Side-chain chemistry of a minibinder against a DUF5615 protein

The site on this bacterial DUF5615 domain-containing protein poses a mixed chemical problem. An exposed strand, in which arginines alternate with hydrophobic residues, lies beside a helical surface bearing amide, hydroxyl and acidic groups. A binder has to meet both with one small face.

The target sequence is MKLLLDQGLPRSASTLLSAKGIDTIHVGEIGLSSAQDREILEKAGENGYVVVTLDADFHTLLAFTEAVYPSVIRIRIEGLRAEALTNLLVNTITECEQDLIEGSAVIIEPHRIRLRRLPLLNSI

The starting minibinder, 64 residues long, is QPPILVFLYESNGLIWIKIIPDPEGRNQRIFPVSDPKELDKLLERVREFLKKFPGREVKLEIIN

Predicted complex (target, then binder):
């Protein structure tokens, strides 16, 4: 499983996650810092990445296109530093690994994780 | 109609509740429990979520 961190996430988290055995890159490392969300989703699907973002727009695009890939993790917790973000993602991936491999939209909130297997047919 | 699956288990030093309302894995909720004093509040959140599925049977499984 490979992660692609969106622009709003700290670049240092890719190093921390990789050190914990989770292959991770940041959009800034592959020239996608200014890319539109649709382009990021397309590249992630082509390369087998799970997209990690702070933004609701990826979930909206998944619902609109009825896509079955890629999986997207949206983090709805404010003020996370890179270490806390890393631990949160390690825990989430451990608990949701098979669902993320098979295609899921995940929302991490302060007190729960919400998960829906793709496609998002009933989200409208 | 299949039951709503509720799993209670320990992982990474935390206790987890995972709720799976259907076999296709849609609409799942996953709750970490780090503080026993928060357990009552968590159970109320679980109960409120389950109210969205009136008349459904719930199957609780405790793992480990």

Structures and effects alike are computed rather than measured, each effect reflecting how a model rates the predicted interface.

The binder's third strand pairs with the target strand, backbone to backbone, at target I113 and L115. Binder residues Y9, S11, N12, W16 and K18 face the target helix around N91 and E95. Throughout, residues numbered 88 and above belong to the target. Each candidate is built on the current lead and compared with it, beginning with the starting design.

The first candidate, K18S, changes a second-strand lysine that hydrogen bonds to the backbone of target E95. It is predicted to bind far more weakly. No reliable pose emerges, so the reason is an inference: serine may be too short to reach the helix.

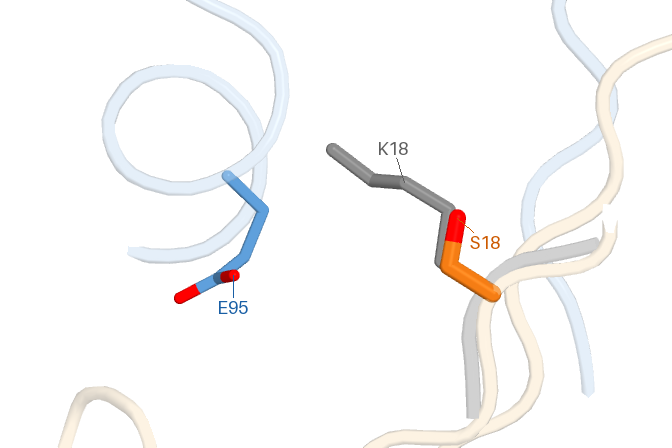
K18S is overlaid on the earlier pose near target E95, with the old side chain gray, the new one orange and target residues blue. Only one of the repeated predictions is pictured each time, with dashes for its possible hydrogen bonds; only those that persist from model to model count as bonds in the text.

G25E replaces a loop glycine that only grazes target L115, R116 and R117. The mutation is predicted to be neutral and is not kept. The glutamate hardly meets R117. Neighboring binder R26 gains hydrogen bonds to the backbone of R117 and P119, perhaps offset by the loss of W16 packing against N91 and of the K18 bond to E95.

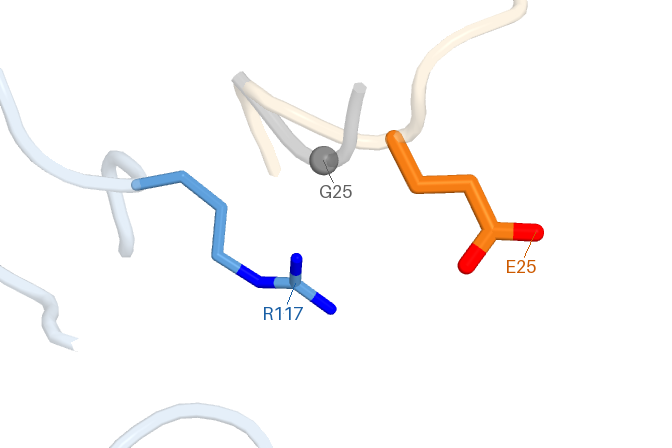
G25E is shown with target R117.

N12Q/P32F alters a loop asparagine that hydrogen bonds to target N91 and a third-strand proline in faint contact with H111 and R112. The pair outperforms the start in silico and becomes the current lead. Q12 lies against N91 and T94 and hydrogen bonds to E95 and the N91 backbone, while F32 covers H111, R112 and I113. Elsewhere, K18 gains a salt bridge to D99, and R26 meets L121. Longer reach and added aromatic surface are both plausible benefits, but their shares cannot be separated.

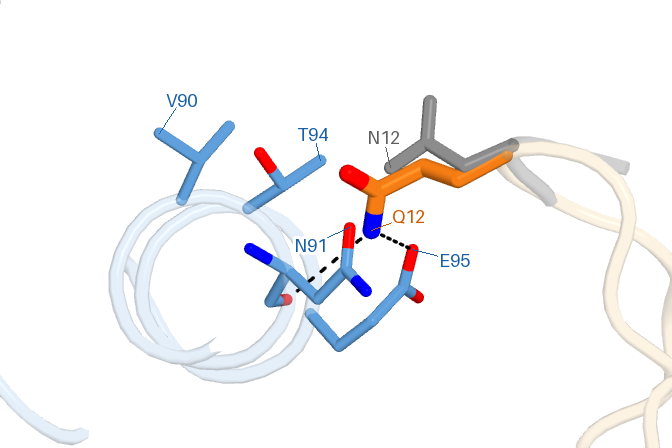
N12Q is shown with target V90, N91, T94 and E95.

F32D puts aspartate in place of the ring lying across target H111, R112 and I113. Predicted binding is much weaker, and the binder can no longer be placed with confidence. Despite the nearby arginine, a short carboxylate is probably a poor substitute for that broad packing surface.

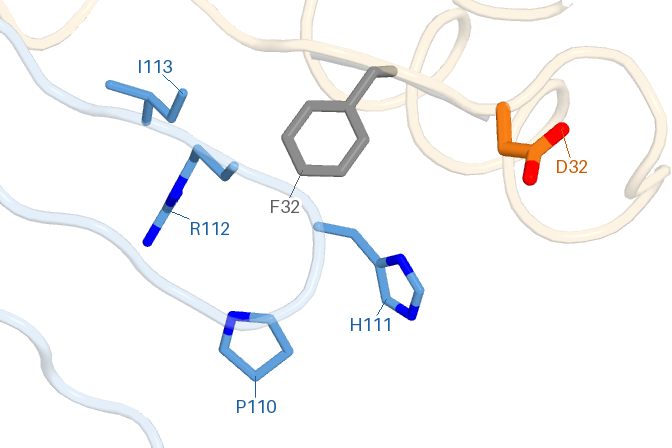
F32D is overlaid on the earlier pose beside target P110, H111, R112 and I113.

G25W/Q28W introduces two tryptophans. In the current lead, G25 makes a backbone hydrogen bond with target R117, and third-strand Q28 pairs with and rests against L115. This candidate underperforms in silico. W28 keeps the L115 contacts and reaches D99, while W25 only skims R117. Binder R26 and F32 gain backbone bonds, but the K18 salt bridge to D99 and the R26 contact with L121 disappear. An indole crowding D99 could be responsible, though neither mutation is tested alone.

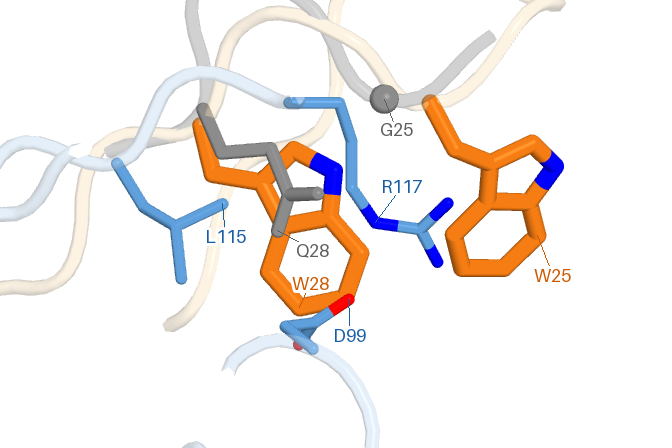
G25W/Q28W is shown with target D99, L115 and R117.

K18A/I30M changes the lysine bridging to target D99 and a third-strand isoleucine that meets I113 through both backbone and side chain. The combination is predicted to be strongly deleterious, leaving no trustworthy pose. Shortening residue 18 may be enough to explain this, given K18S, but the flexible methionine could also contribute.

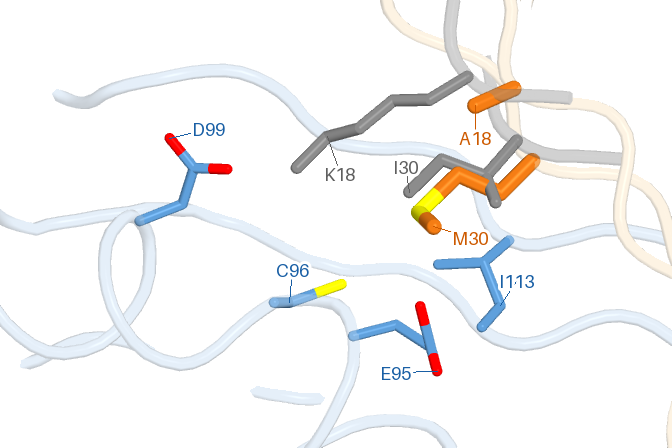
K18A/I30M is shown with target E95, C96, D99 and I113.

Q12L exchanges the glutamine that touches target N91 and T94, and hydrogen bonds to N91 and E95, for a nonpolar residue of similar size. The candidate is predicted to bind more weakly. Leucine preserves the packing but makes neither hydrogen bond, which suggests that the amide matters on this polar stretch of helix.

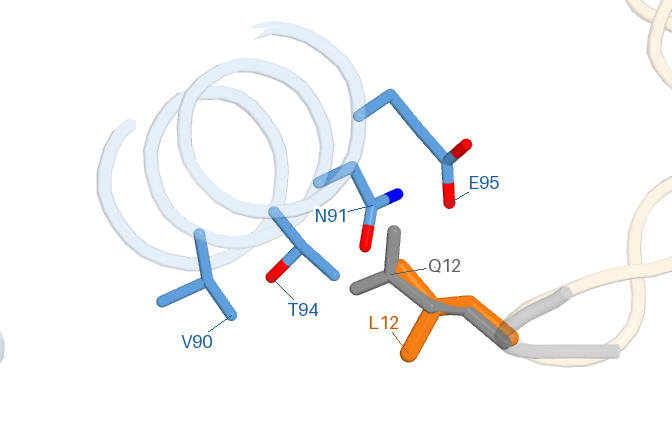
Q12L is shown with target V90, N91, T94 and E95.

K18R keeps the positive charge of the lysine that pairs with target D99. It is predicted to bind more tightly and is carried forward into the current lead. Arginine holds the D99 salt bridge and also hydrogen bonds to the backbone of E95. Its length and broad guanidinium group probably let it serve both partners at once.

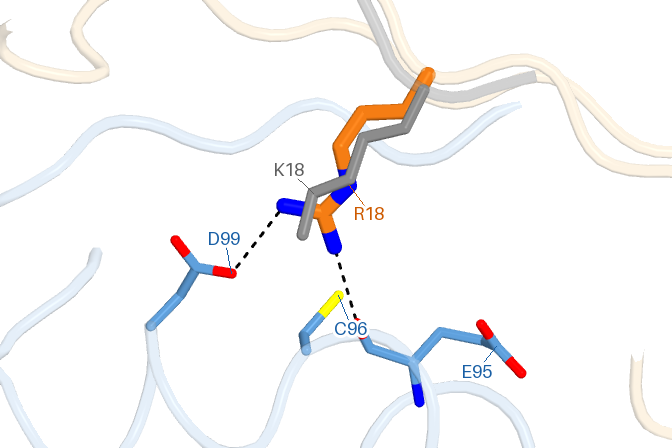
K18R is shown with target E95, C96 and D99.

G25Q/F31Q replaces the loop glycine at the fringe of target L115 to R117 and a third-strand phenylalanine that leans on R112. In silico it performs about as well as the current lead, which stays. Q25 finds no lasting partner, Q31 makes a backbone bond with I113, and the pose shifts. Binder W16, N27 and Q28 gain contacts with I113, R117 and R116, respectively, while R18 loses its salt bridge and Q28 lets go of L115. These changes may roughly cancel.

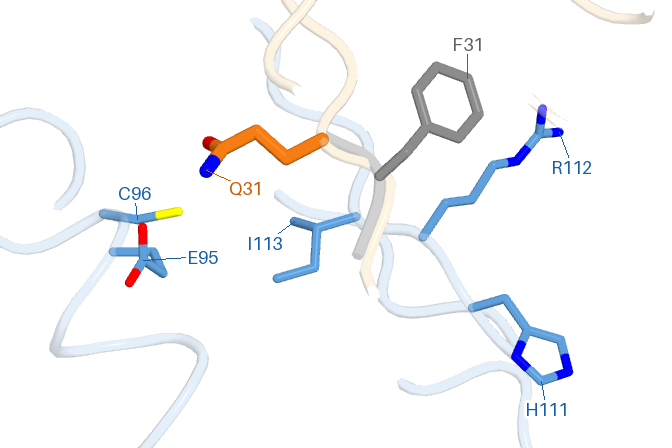
F31Q is shown with target E95, C96, H111, R112 and I113.

R18N places a short amide where arginine spans target D99 and the E95 backbone. It underperforms badly in silico, and no dependable pose is found. As with serine, the ability to hydrogen bond seems of little use in a side chain too small to fill the gap to the helix.

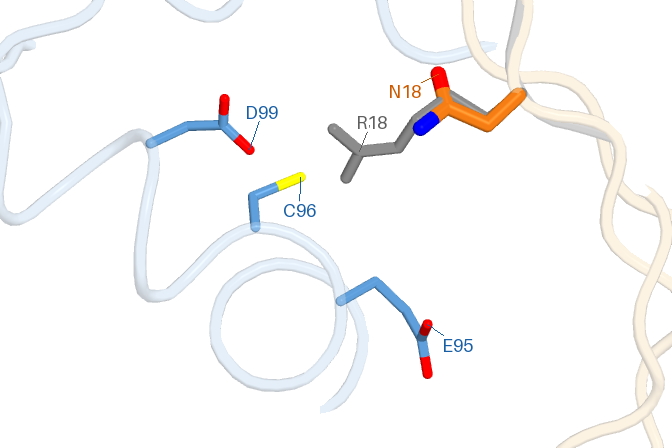
R18N is overlaid on the earlier pose near target E95, C96 and D99.

R26S trims a loop arginine that, in the current lead, only brushes target R117, P119 and L121. Predicted binding is essentially unchanged, and arginine is retained. Serine sits just as loosely beside L115, R116 and R117, so this side chain appears to contribute little.

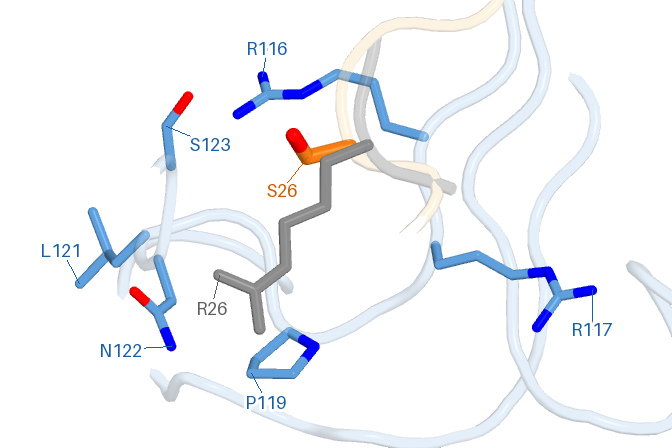
R26S is shown with target R116, R117, P119 and L121.

R29E reverses the charge of a third-strand arginine that lies against target R114, close to the positive charges of both R112 and R114. This candidate is predicted to bind far more tightly and takes over as the current lead. E29 nestles against both arginines and forms a salt bridge with R112, so the likely cause is repulsion turned into attraction. Contacts also appear farther away: binder L14 meets N91, W16 meets I113, and R45, in the binder's helix, hydrogen bonds to the P110 backbone.

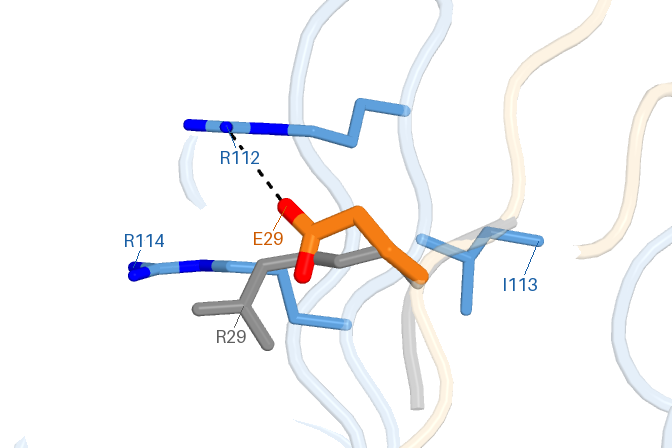
R29E is shown with target R112, I113 and R114.

F31W enlarges the aromatic ring resting on target R112. The change is predicted to be deleterious. Tryptophan still contacts R112, but E29 no longer packs against that arginine, and the new L14 and R45 contacts are lost. The bigger ring may disturb the seating of the binder without adding anything useful.

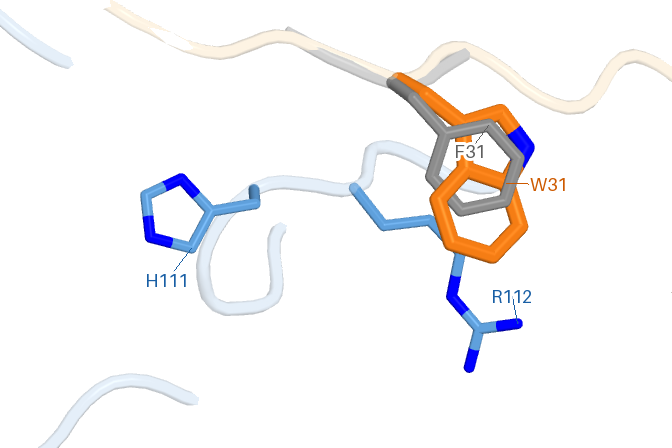
F31W is shown with target H111 and R112.

I30D puts a carboxylate where isoleucine pairs with and packs against target I113. Much weaker binding is predicted. The backbone bond survives, but the side-chain packing does not, and Q12 loses its hold on T94 and the N91 backbone, although R45 picks up H111. Aspartate probably pays to shed water beside a hydrophobic residue, a cost that strand pairing cannot cover.

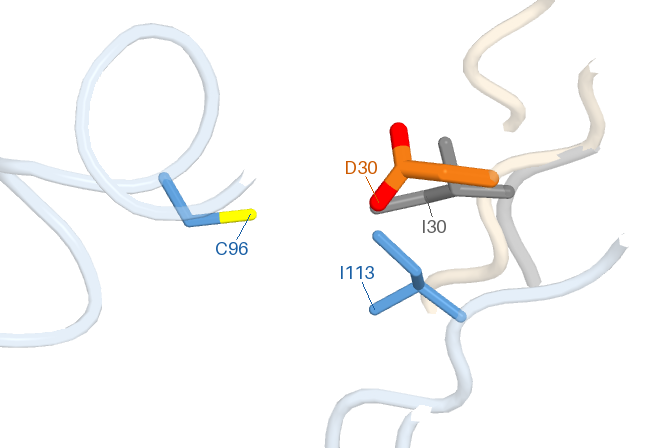
I30D is shown with target C96 and I113.

R18F substitutes an uncharged ring for the arginine bonded to target D99 and the E95 backbone. The predicted effect is neutral, so the current lead keeps arginine. Phenylalanine gives up both polar interactions and instead lies against E95 and C96, while R45 loses its bond to P110. Packing can apparently stand in for charge here, which points to small size as the common weakness of serine, alanine and asparagine.

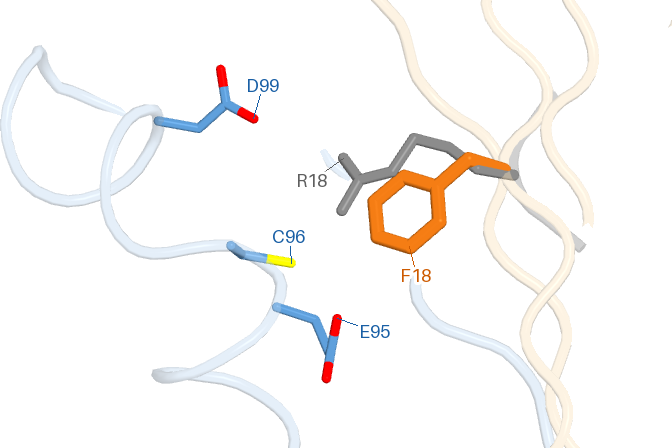
R18F is shown with target E95, C96 and D99.

N27T changes a third-strand asparagine now in only marginal contact with target L115 and R116. It comes out about level in silico and is not adopted. Threonine, a residue well suited to strands, settles against R116, but that added contact brings no evident advantage.

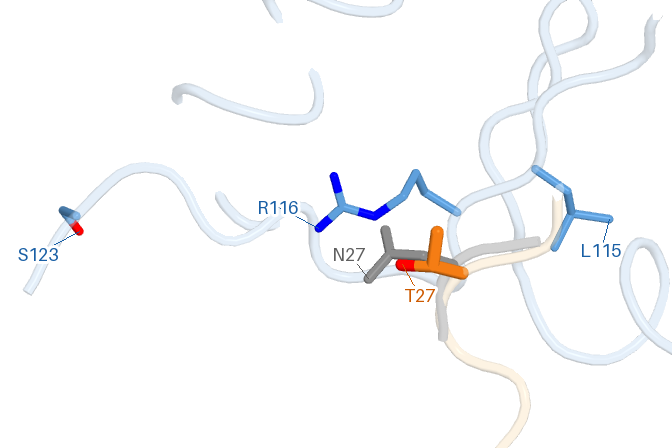
N27T is shown with target L115, R116 and S123.

F32E replaces the phenylalanine whose backbone bonds to target H111 and whose ring covers H111, R112 and I113. The candidate underperforms the current lead in silico. Glutamate still bonds to and touches H111 but leaves R112 and I113. Packing by L14 on N91 and by E29 on R112 also goes, as does the R45 bond to P110. Together with F32D, this suggests that broad nonpolar contact suits the position better than negative charge.

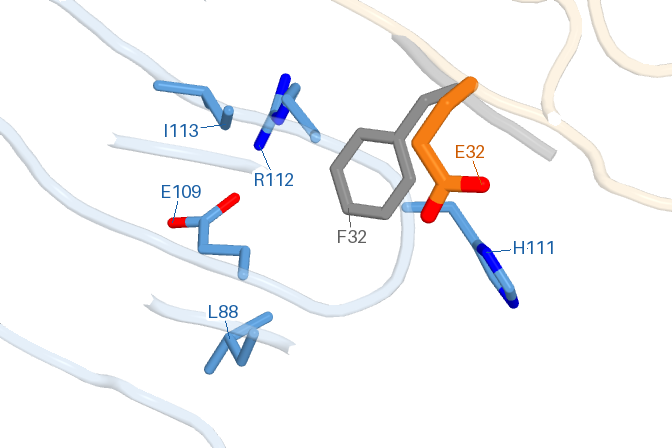
F32E is shown with target E109, H111, R112 and I113.

E29L removes the charge from the glutamate that touches target R112 and R114 and forms a salt bridge with the former. It is predicted to bind more weakly. Leucine keeps only the R114 contact, and R45 again loses its bond to P110. Since leucine is not repelled by the arginines either, the benefit of glutamate probably includes real attraction as well as relief from repulsion.

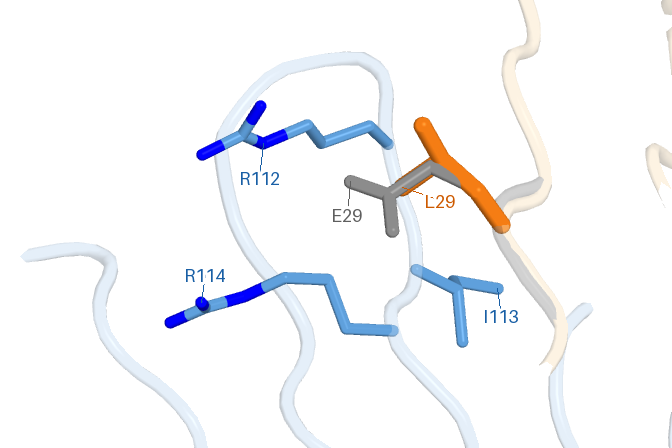
E29L is shown with target R112, I113 and R114.

The best design of the series is N12Q/K18R/R29E/P32F, which has a confidently modelled interface and is predicted to bind far more tightly than the start.

Its sequence is QPPILVFLYESQGLIWIRIIPDPEGRNQEIFFVSDPKELDKLLERVREFLKKFPGREVKLEIIN

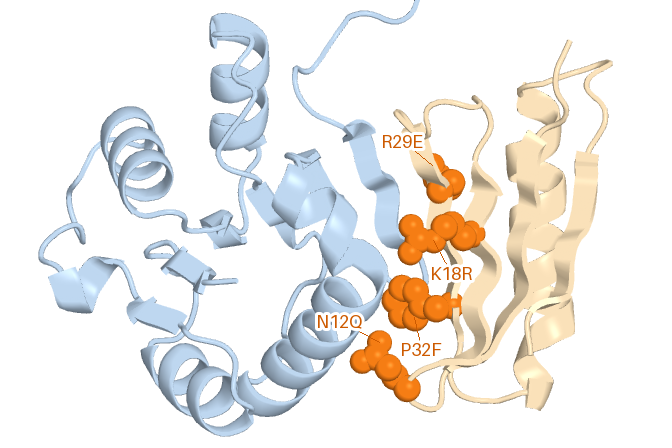
The whole final complex is shown with the target pale blue, the binder pale orange and the side chains that differ from the start as orange spheres.

Against this target, the predictions favor a binder strand that pairs with the backbone of H111, I113 and L115 and matches each side chain to its immediate neighbors. That means glutamate at binder position 29, facing target R112 and R114, isoleucine at 30 against I113, and phenylalanine at 32 across H111 to I113. Along the target helix, they favor a hydrogen-bonding glutamine at binder position 12 and a large side chain at 18, where arginine and phenylalanine do about equally well. Binder Y9, S11 and W16 also gather around target E95, though none is varied here.

The predictions disfavor a short residue at binder position 18, positive charge at 29, and leucine in place of the polar groups at 12 or 29. They also disfavor acids at 30 and 32, however inviting the target's arginines look. Tryptophan fares poorly at 31, and at 25 and 28 together, whereas the polar substitutions tried at binder positions 25 to 27 leave predicted binding about where it is.